User: The target is an ATP-binding protein with this sequence: MSDARRFLLQMSGVPGSGKSTIARHVGARYGAIVVDLDVIRSAVLDGGVPGEASGRAAYPVMYALTRSFMDQGFSVVIDSPCQYDEIVATGREIADERGIAYKYVESCTDDLAVIDHRLRARTPIRSQRRGVSVPPVDLGEADATGEQAFRGWLQATKRPAQGYLQVDATKPMDVILKEVETYLELDQVAR

The starting design is a 65-residue minibinder: MTKEERALLNHQLAREAADKELKGIPFSEMTDDQFERLDAIQRYAPDSPKFIAVMEKNGYKPVED

Predicted starting complex, target first:
Amino acid sequence: MSDARRFLLQMSGVPGSGKSTIARHVGARYGAIVVDLDVIRSAVLDGGVPGEASGRAAYPVMYALTRSFMDQGFSVVIDSPCQYDEIVATGREIADERGIAYKYVESCTDDLAVIDHRLRARTPIRSQRRGVSVPPVDLGEADATGEQAFRGWLQATKRPAQGYLQVDATKPMDVILKEVETYLELDQVAR
Amino acid sequence: MTKEERALLNHQLAREAADKELKGIPFSEMTDDQFERLDAIQRYAPDSPKFIAVMEKNGYKPVED
């Protein structure tokens, strides 16, 4: 049995970067609970909350669930975009208050063709984009700036100052997952 | 400056302003308008009418030619 040294993992990366696949693998391998912002936001939208208010409802739910699962003794993976400094700050605060390791993995690429292919190939839930230029159904029609908006989001990603991992989203997933496992296990044996 | 370049510039300026003005405010203490502003920057395209409406509601003046 592996030692249950817990972590809080913040996933990062644009839609279509493979972020959710990584999160679910970590959940399965380490017994971590994946708290998925898109699942929460989609449920909030299904409940009738307008699209522009859905984030206001979804983020507090995400952090409340994160705190609750960590207080029950679980590791947690937060599967969300990471474009606000407060996302990093809140995750670190939750982890620090509990003496738990804070981990951060960003799935990176600026190859929008790869991203677009992946987005078009998946079955999206309500809050998810359907292509680089095809927003979630509740946000309206894509326009001429869709690709440029996506590049802006790539540049706006927030990270902790140190102690993070960036993986190349264009690599085979088994290679990416091994890099992630190595990263997560580095602090598992440190004193 | 093209229409697309202006939209992207306005988005970058709005993001920089939000990063500066809202830094350190816990989610639980953000007003609904503050959070809506942050969420719009993340989710809407720069030339989206919804993005523009949220920025104007929050007193943000776009760069124009």
């Amino acid at each position: 049995m592996s030692d249950a040294r817990r972590f809080l993992l913040q996933m990062s990366g644009v839609p279509g970067s493979g972020k959710s696949t990584i999160a679910r693998h970590v959940g399965a391998r380490y017994g971590a609970i994946v708290v998925d912002l898109d699942v929460i936001r989609s449920a909030v939208l299904d409940g009738g909350v307008p699209g522009e208010a859905s984030g206001r409802a979804a983020y507090p739910v995400m952090y409340a669930l994160t705190r609750s699962f960590m207080d029950q003794g679980f590791s947690v993976v937060i599967d969300s975009p990471c474009q606000y400094d407060e996302i990093v700050a809140t995750g670190r605060e939750i982890a620090d208050e509990r003496g738990i390791a804070y981990k951060y993995v960003e799935s990176c690429t600026d190859d929008l063709a790869v991203i677009d292919h992946r987005l078009r190939a998946r079955t999206p839930i309500r809050s998810q984009r359907r292509g680089v230029s095809v927003p979630p159904v509740d946000l309206g029609e894509a326009d001429a700036t869709g690709e440029q908006a996506f590049r802006g989001w790539l540049q706006a990603t927030k990270r902790p100052a140190q102690g993070y991992l960036q993986v190349d989203a264009t690599k085979p997933m088994d290679v990416i997952l091994k890099e992630v496992e190595t990263y997560l296990e580095l602090d598992q044996v440190a004193r | 400056m093209t229409k697309e370049e202006r939209a992207l510039l306005n988005h970058q300026l709005a993001r920089e302003a939000a990063d500066k003005e809202l830094k350190g405010i816990p989610f639980s203490e953000m007003t609904d308008d503050q959070f809506e502003r942050l969420d719009a920057i993340q989710r809407y395209a720069p030339d989206s009418p919804k993005f523009i409406a949220v920025m104007e509601k929050n007193g943000y003046k776009p760069v124009e030619d």

How does it sit?

Advisor: Binder helix 2 and its flanking loops make most of the contacts. The binder's Phe27, Phe35 and Leu38 cover a largely aromatic target patch around Tyr59, Tyr63 and Tyr84. Its Asp19, Asp32 and Asp39 form salt bridges with target Lys158, Arg56 and Arg41, respectively. All structures and outcomes here are computed predictions of the interface, not measurements.

User: What happens with F27L, D39H and R43G?

Advisor: Computed binding goes down, and the variant has no reliable pose. Leucine lacks the ring that binder Phe27 lays against the target's tyrosines, histidine gives up the negative charge facing target Arg41, and glycine leaves no side chain to meet target Leu139. Any of these could be responsible.

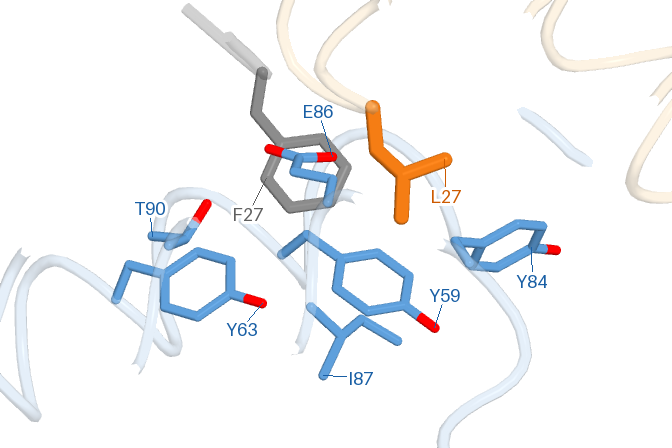
F27L beside target Tyr59, Tyr63 and Tyr84, with the old side chain gray, the new orange and the target's residues blue. Each close-up shows one of several predicted models, with close polar atoms joined by dashes; the discussion ignores those that don't recur across predictions.

User: And D39P with A45F?

Advisor: The modelled interface deteriorates sharply, leaving the binder's placement uncertain. Proline removes the salt bridge to target Arg41 and may distort binder helix 2. Phenylalanine adds bulk where binder Ala45 only grazes the target near Trp153.

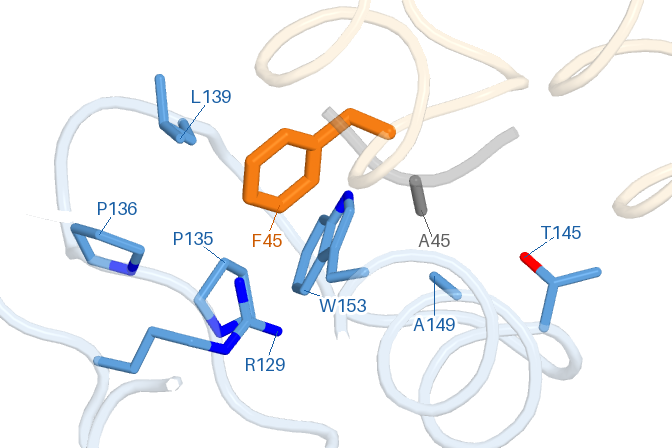
A45F, laid onto the earlier pose, near target Leu139, Ala149 and Trp153.

User: What about F27N, Q42I and S48K?

Advisor: This variant is predicted to bind far more weakly, and no dependable pose emerges. Asparagine is small and polar for the aromatic patch, while isoleucine cannot make binder Gln42's side-chain hydrogen bonds to target Tyr59 and Tyr84. Binder Ser48 has little contact to lose.

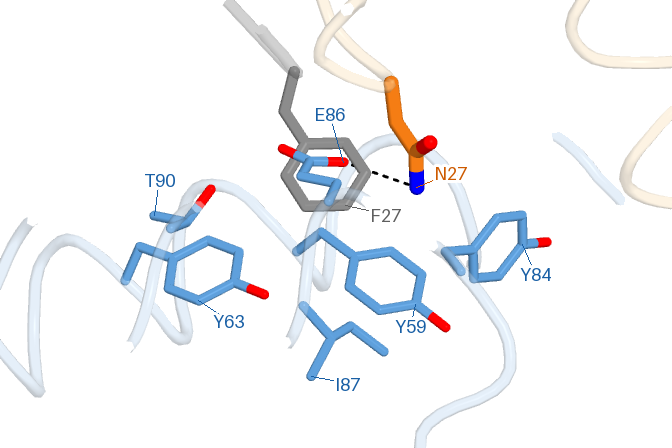
F27N beside target Tyr59, Tyr63 and Tyr84.

User: How do I25Y, Y44R and A45V fare?

Advisor: They are predicted to impair binding severely, with no clear docking. Binder Tyr44 rests against target Leu139, a greasy partner that probably suits arginine less well. The other two edits enlarge side chains that only skim the target.

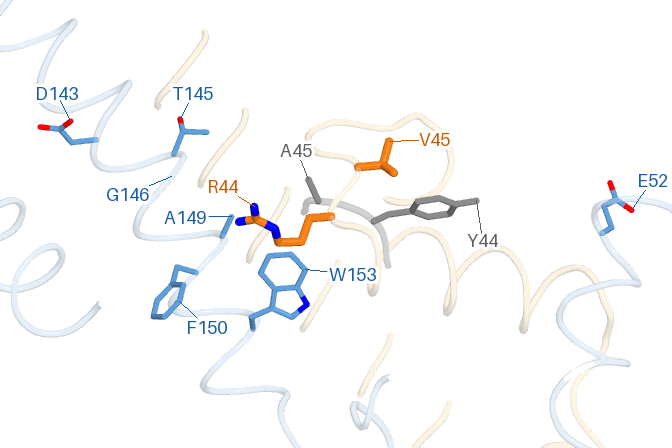
A45V and Y44R near target Asp143, Thr145 and Trp153.

User: What do G24H, Q42L and K50N do?

Advisor: Computed binding goes down steeply, and the pose is unresolved. Leucine cannot replace binder Gln42's polar contacts, and asparagine may be too short for binder Lys50's hydrogen bond to the target's Asp138 backbone. Replacing glycine could also strain the binder's loop.

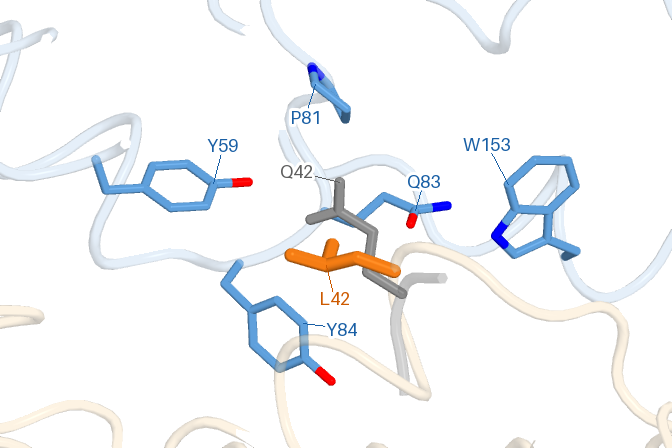
Q42L among target Tyr59, Gln83 and Tyr84.

User: And E4W, D19E and D32W?

Advisor: The modelled interface deteriorates badly, without a trustworthy pose. Tryptophan at binder position 32 cannot form the salt bridge with target Arg56, a plausible cause. D19E keeps the charge facing target Lys158 but lengthens its reach, and E4W puts a large ring at the interface's edge.

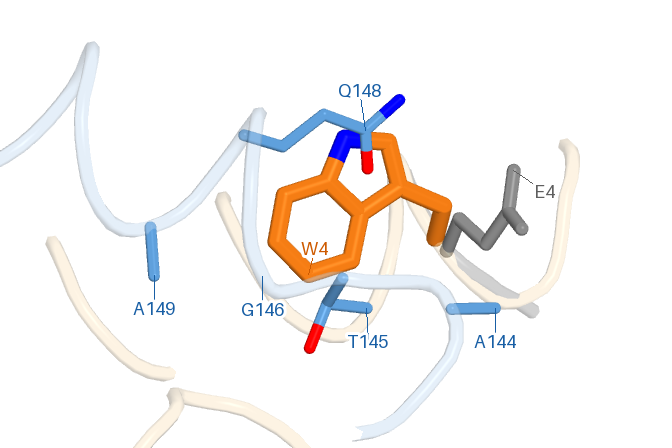
E4W, laid onto the earlier pose, near target Thr145 and Gln148.

User: What about A7V, Q12I and N58H?

Advisor: The modelled interface improves, and this becomes the working design. None of the old residues has a steady target contact. Now binder Val7 meets target Gln148, Ile12 brushes target Gln155, and His58 stays clear. Binder Leu8 also gains contact with target Arg151, and binder His11 with target Ala149 and Gly152. Added nonpolar surface may seat helix 1 more snugly, though no edit is isolated.

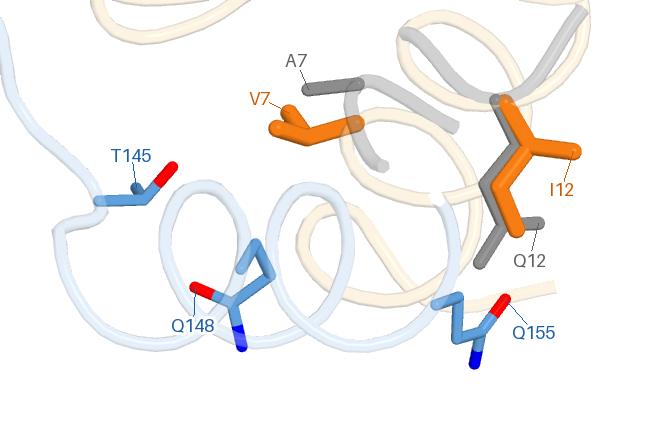
A7V and Q12I near target Thr145, Gln148 and Gln155, with the old binder laid onto the new pose.

User: What comes of L9R and T31D?

Advisor: Computed binding goes up, so both are carried forward. Binder position 9 has no steady contact either way, and position 31 still only grazes target Arg56. Elsewhere, binder Arg43 gains a hydrogen bond to the target's Ser127 backbone, and binder Asp47 a backbone hydrogen bond with target Thr145. The effect appears indirect.

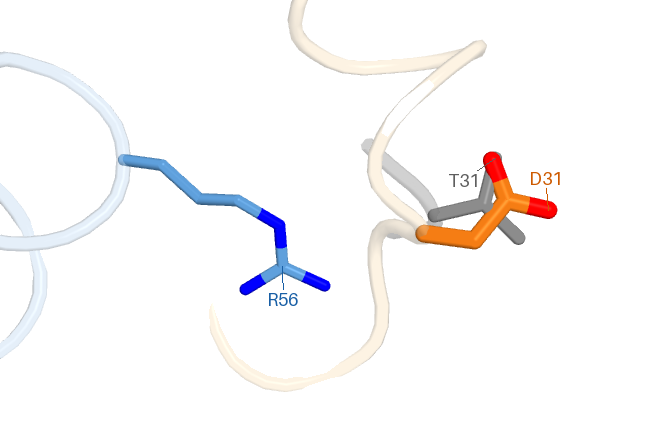
T31D beside target Arg56.

User: And L8Q, F27Y and R43Y?

Advisor: Predicted binding is much weaker than the working design's, with no settled pose. Glutamine makes binder Leu8's contact with target Gln148 and Arg151 more polar. Tyrosine at 27 keeps the ring but adds a hydroxyl that may not fit, and at 43 it may lose arginine's bond to target Ser127.

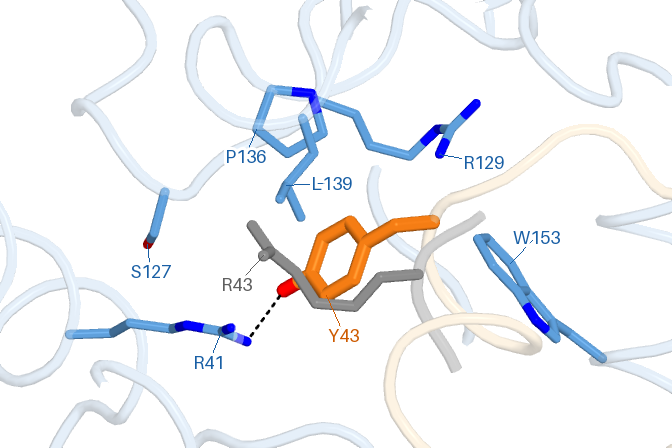
R43Y near target Arg41, Ser127 and Leu139.

User: How about D19E, F27E and Y44I?

Advisor: A large drop in computed binding follows, and the binder cannot be placed reliably. Glutamate at 27 would put a charge against the target's tyrosines and Ile87, which is probably costly. Isoleucine also removes the ring beside target Leu139, and D19E's share is unknown.

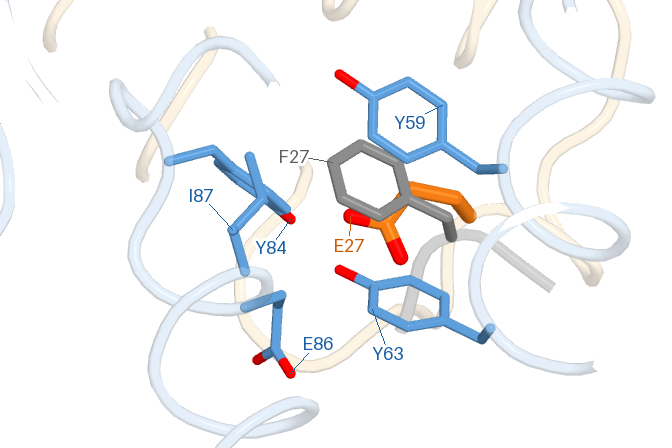
F27E beside target Tyr59, Tyr84 and Ile87.

User: What do P26K and A45Y do?

Advisor: They are predicted to impair binding. Binder position 26 still only skims target Glu86, but Tyr45 leans on target Trp153 where alanine met target Asp143. The pose shifts: binder Gln42 gains a hydrogen bond to target Tyr59, while Val7 and His11 lose contacts with target Thr145, Gln148 and Ala149. The larger ring may push helix 1 away.

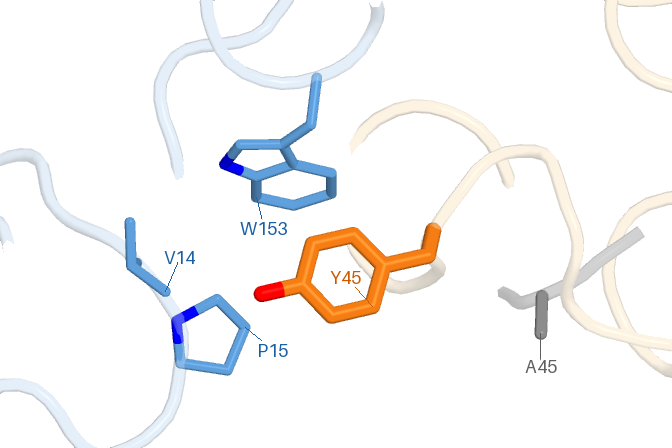
A45Y near target Val14, Pro15 and Trp153, with the old binder laid onto the new pose.

User: And D31P, I41E and Y44R?

Advisor: The modelled interface deteriorates greatly, and its geometry is uncertain. Charges replace binder Tyr44, beside target Leu139, and binder Ile41, whose backbone hydrogen-bonds to target Trp153. That bond needs no particular side chain, so I41E might act through the fold, as might the proline.

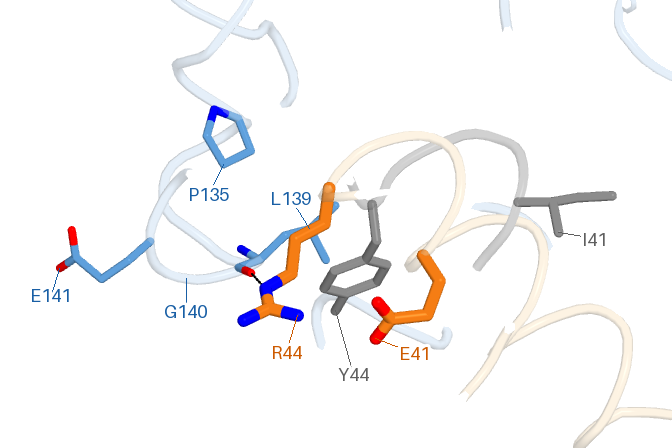
Y44R and I41E near target Pro135, Leu139 and Glu141.

User: What happens with L8V and M30W?

Advisor: Computed binding goes down a long way. The shorter binder Val8 loses leucine's contact with target Arg151. Binder Trp30 keeps methionine's contacts with target Arg56 and Tyr84 and adds Glu86, but binder Leu22 and Ile25 lose backbone hydrogen bonds to target Tyr84. The bulky ring may displace that stretch.

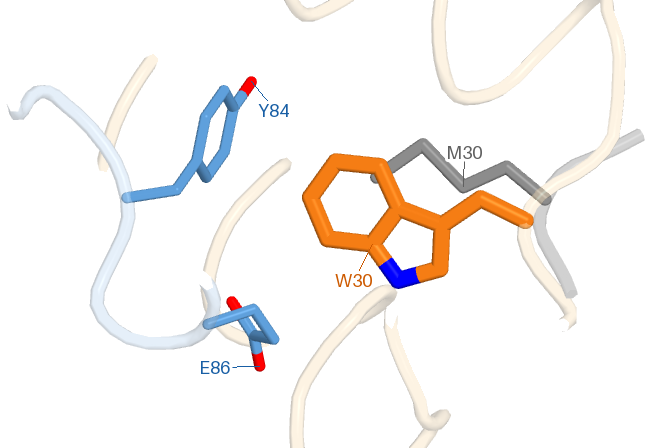
M30W beside target Tyr84 and Glu86.

User: How about D31T, Y60I and P62L?

Advisor: This variant is predicted to bind more tightly and becomes the working design. The restored binder Thr31 grazes target Arg56 as aspartate did, and positions 60 and 62 have no steady contact before or after. Binder Phe27 regains a backbone hydrogen bond to target Arg56, although binder His11 leaves target Ala149 and binder Arg15 nears the like-charged target Lys158. These contacts do not clearly explain the gain.

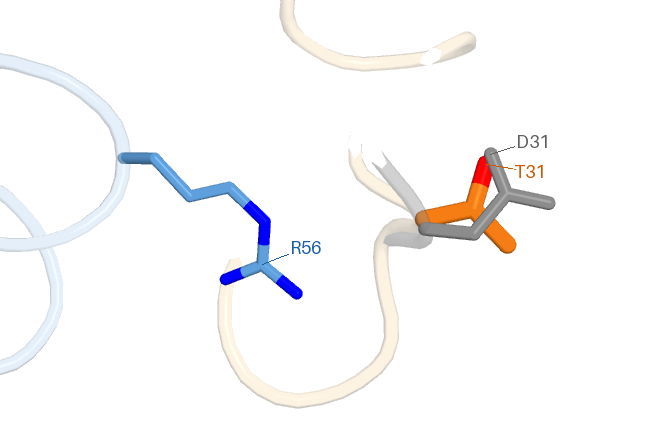
D31T beside target Arg56.

User: And V7A, H11Y and R43Y?

Advisor: Together they are predicted to impair binding heavily. Binder Ala7 keeps valine's partners, and Tyr43 trades charge repulsion with target Arg41 for a hydrogen bond. However, binder Tyr11, while reaching target Trp153, loses histidine's hydrogen bond to the target's Gly152 backbone. Binder Gly24 and Phe27 also lose backbone bonds to target Glu86 and Arg56, which may outweigh the gains.

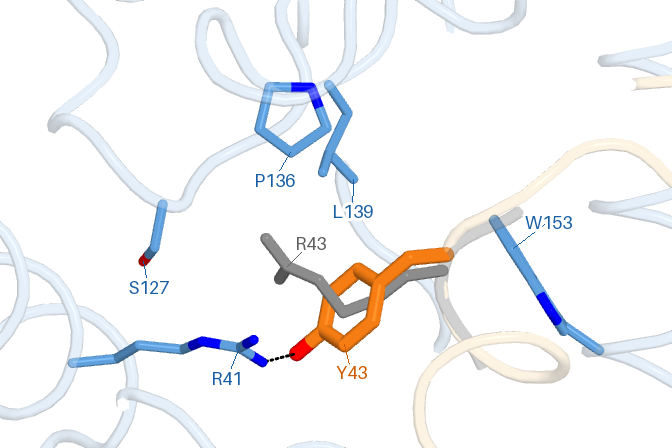
R43Y near target Arg41, Leu139 and Trp153.

User: What about I25K, F27V and L38F?

Advisor: The modelled interface deteriorates markedly. Binder Val27 reaches only target Tyr59, losing phenylalanine's contacts with Tyr63, Tyr84 and Ile87, and binder position 25 loses its backbone bond to target Tyr84. Binder Phe38 adds contact with target Tyr59, apparently too little to compensate.

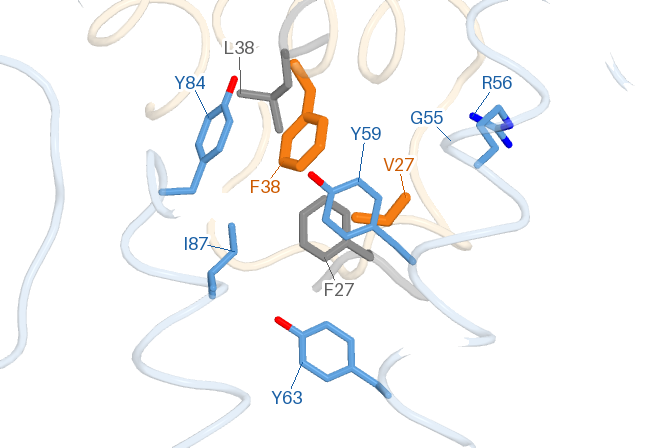
F27V and L38F among target Tyr59, Tyr63, Tyr84 and Ile87.

User: What do R15L, F35M and Y44S do?

Advisor: Binding is predicted to be far weaker. Binder Met35 loses phenylalanine's contacts with target Glu52 and Tyr59, and Ser44 hardly reaches target Leu139. Binder Leu15 removes the repulsion with target Lys158 and helix 1 gains contacts, but losing two rings probably matters more.

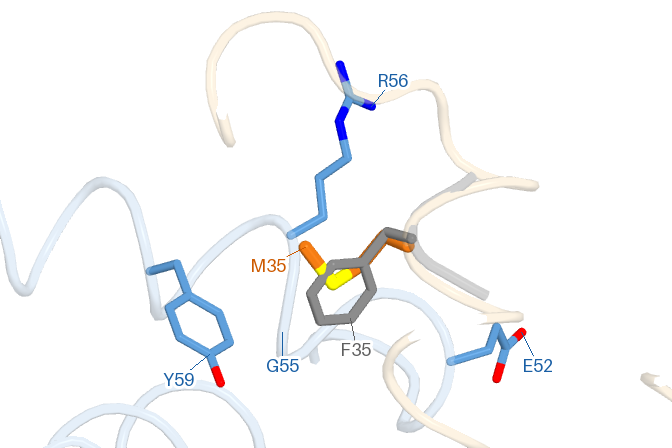
F35M beside target Glu52, Gly55, Arg56 and Tyr59.

User: And D39N with D47P?

Advisor: Computed binding goes down sharply, with no credible pose. Asparagine keeps binder Asp39's shape but lacks the charge for a salt bridge with target Arg41. Proline cannot make binder Asp47's side-chain hydrogen bond to target Thr145. Either loss could matter.

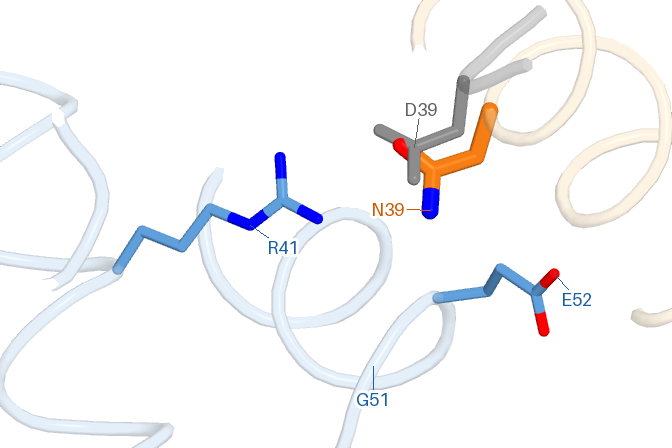
D39N near target Arg41 and Glu52.

User: Which design is best overall?

Advisor: The working design, carrying A7V, L9R, Q12I, N58H, Y60I and P62L, has a confidently modelled interface and far better predicted binding than the start: MTKEERVLRNHILAREAADKELKGIPFSEMTDDQFERLDAIQRYAPDSPKFIAVMEKHGIKLVED

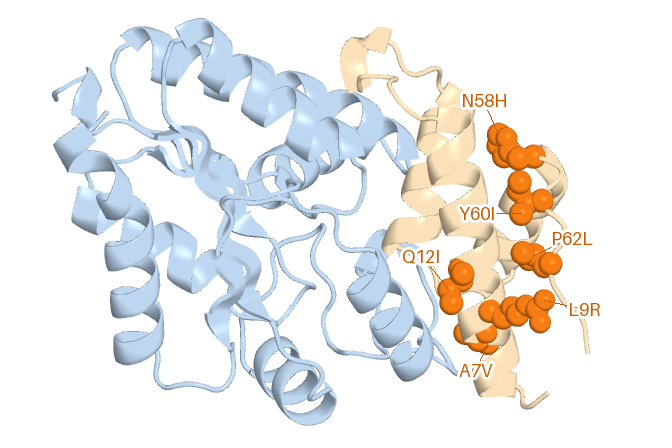
The final complex, with the target pale blue, the binder pale orange and side chains that differ from the start as orange spheres.

User: What does this target want from a binder?

Advisor: Edits always come in groups, so each preference is an inference. The predictions favor phenylalanines at binder positions 27 and 35 against the target's Tyr59 patch, and tyrosine at 44 against target Leu139. They favor aspartates at binder positions 19, 32 and 39 for target Lys158, Arg56 and Arg41. Polar binder residues Gln42, Asp47 and His11 supply hydrogen bonds to target Tyr59, Thr145 and Gly152, while nonpolar Val7 and Leu8 suit the target helix around Gln148 and Arg151.

They disfavor replacing Phe27, even with tyrosine, removing Asp39's charge, making Gln42 nonpolar, and adding bulk at binder positions 30 or 45. New contacts appear to be a poor trade when they cost the binder's backbone hydrogen bonds to target Arg56, Tyr84 and Glu86.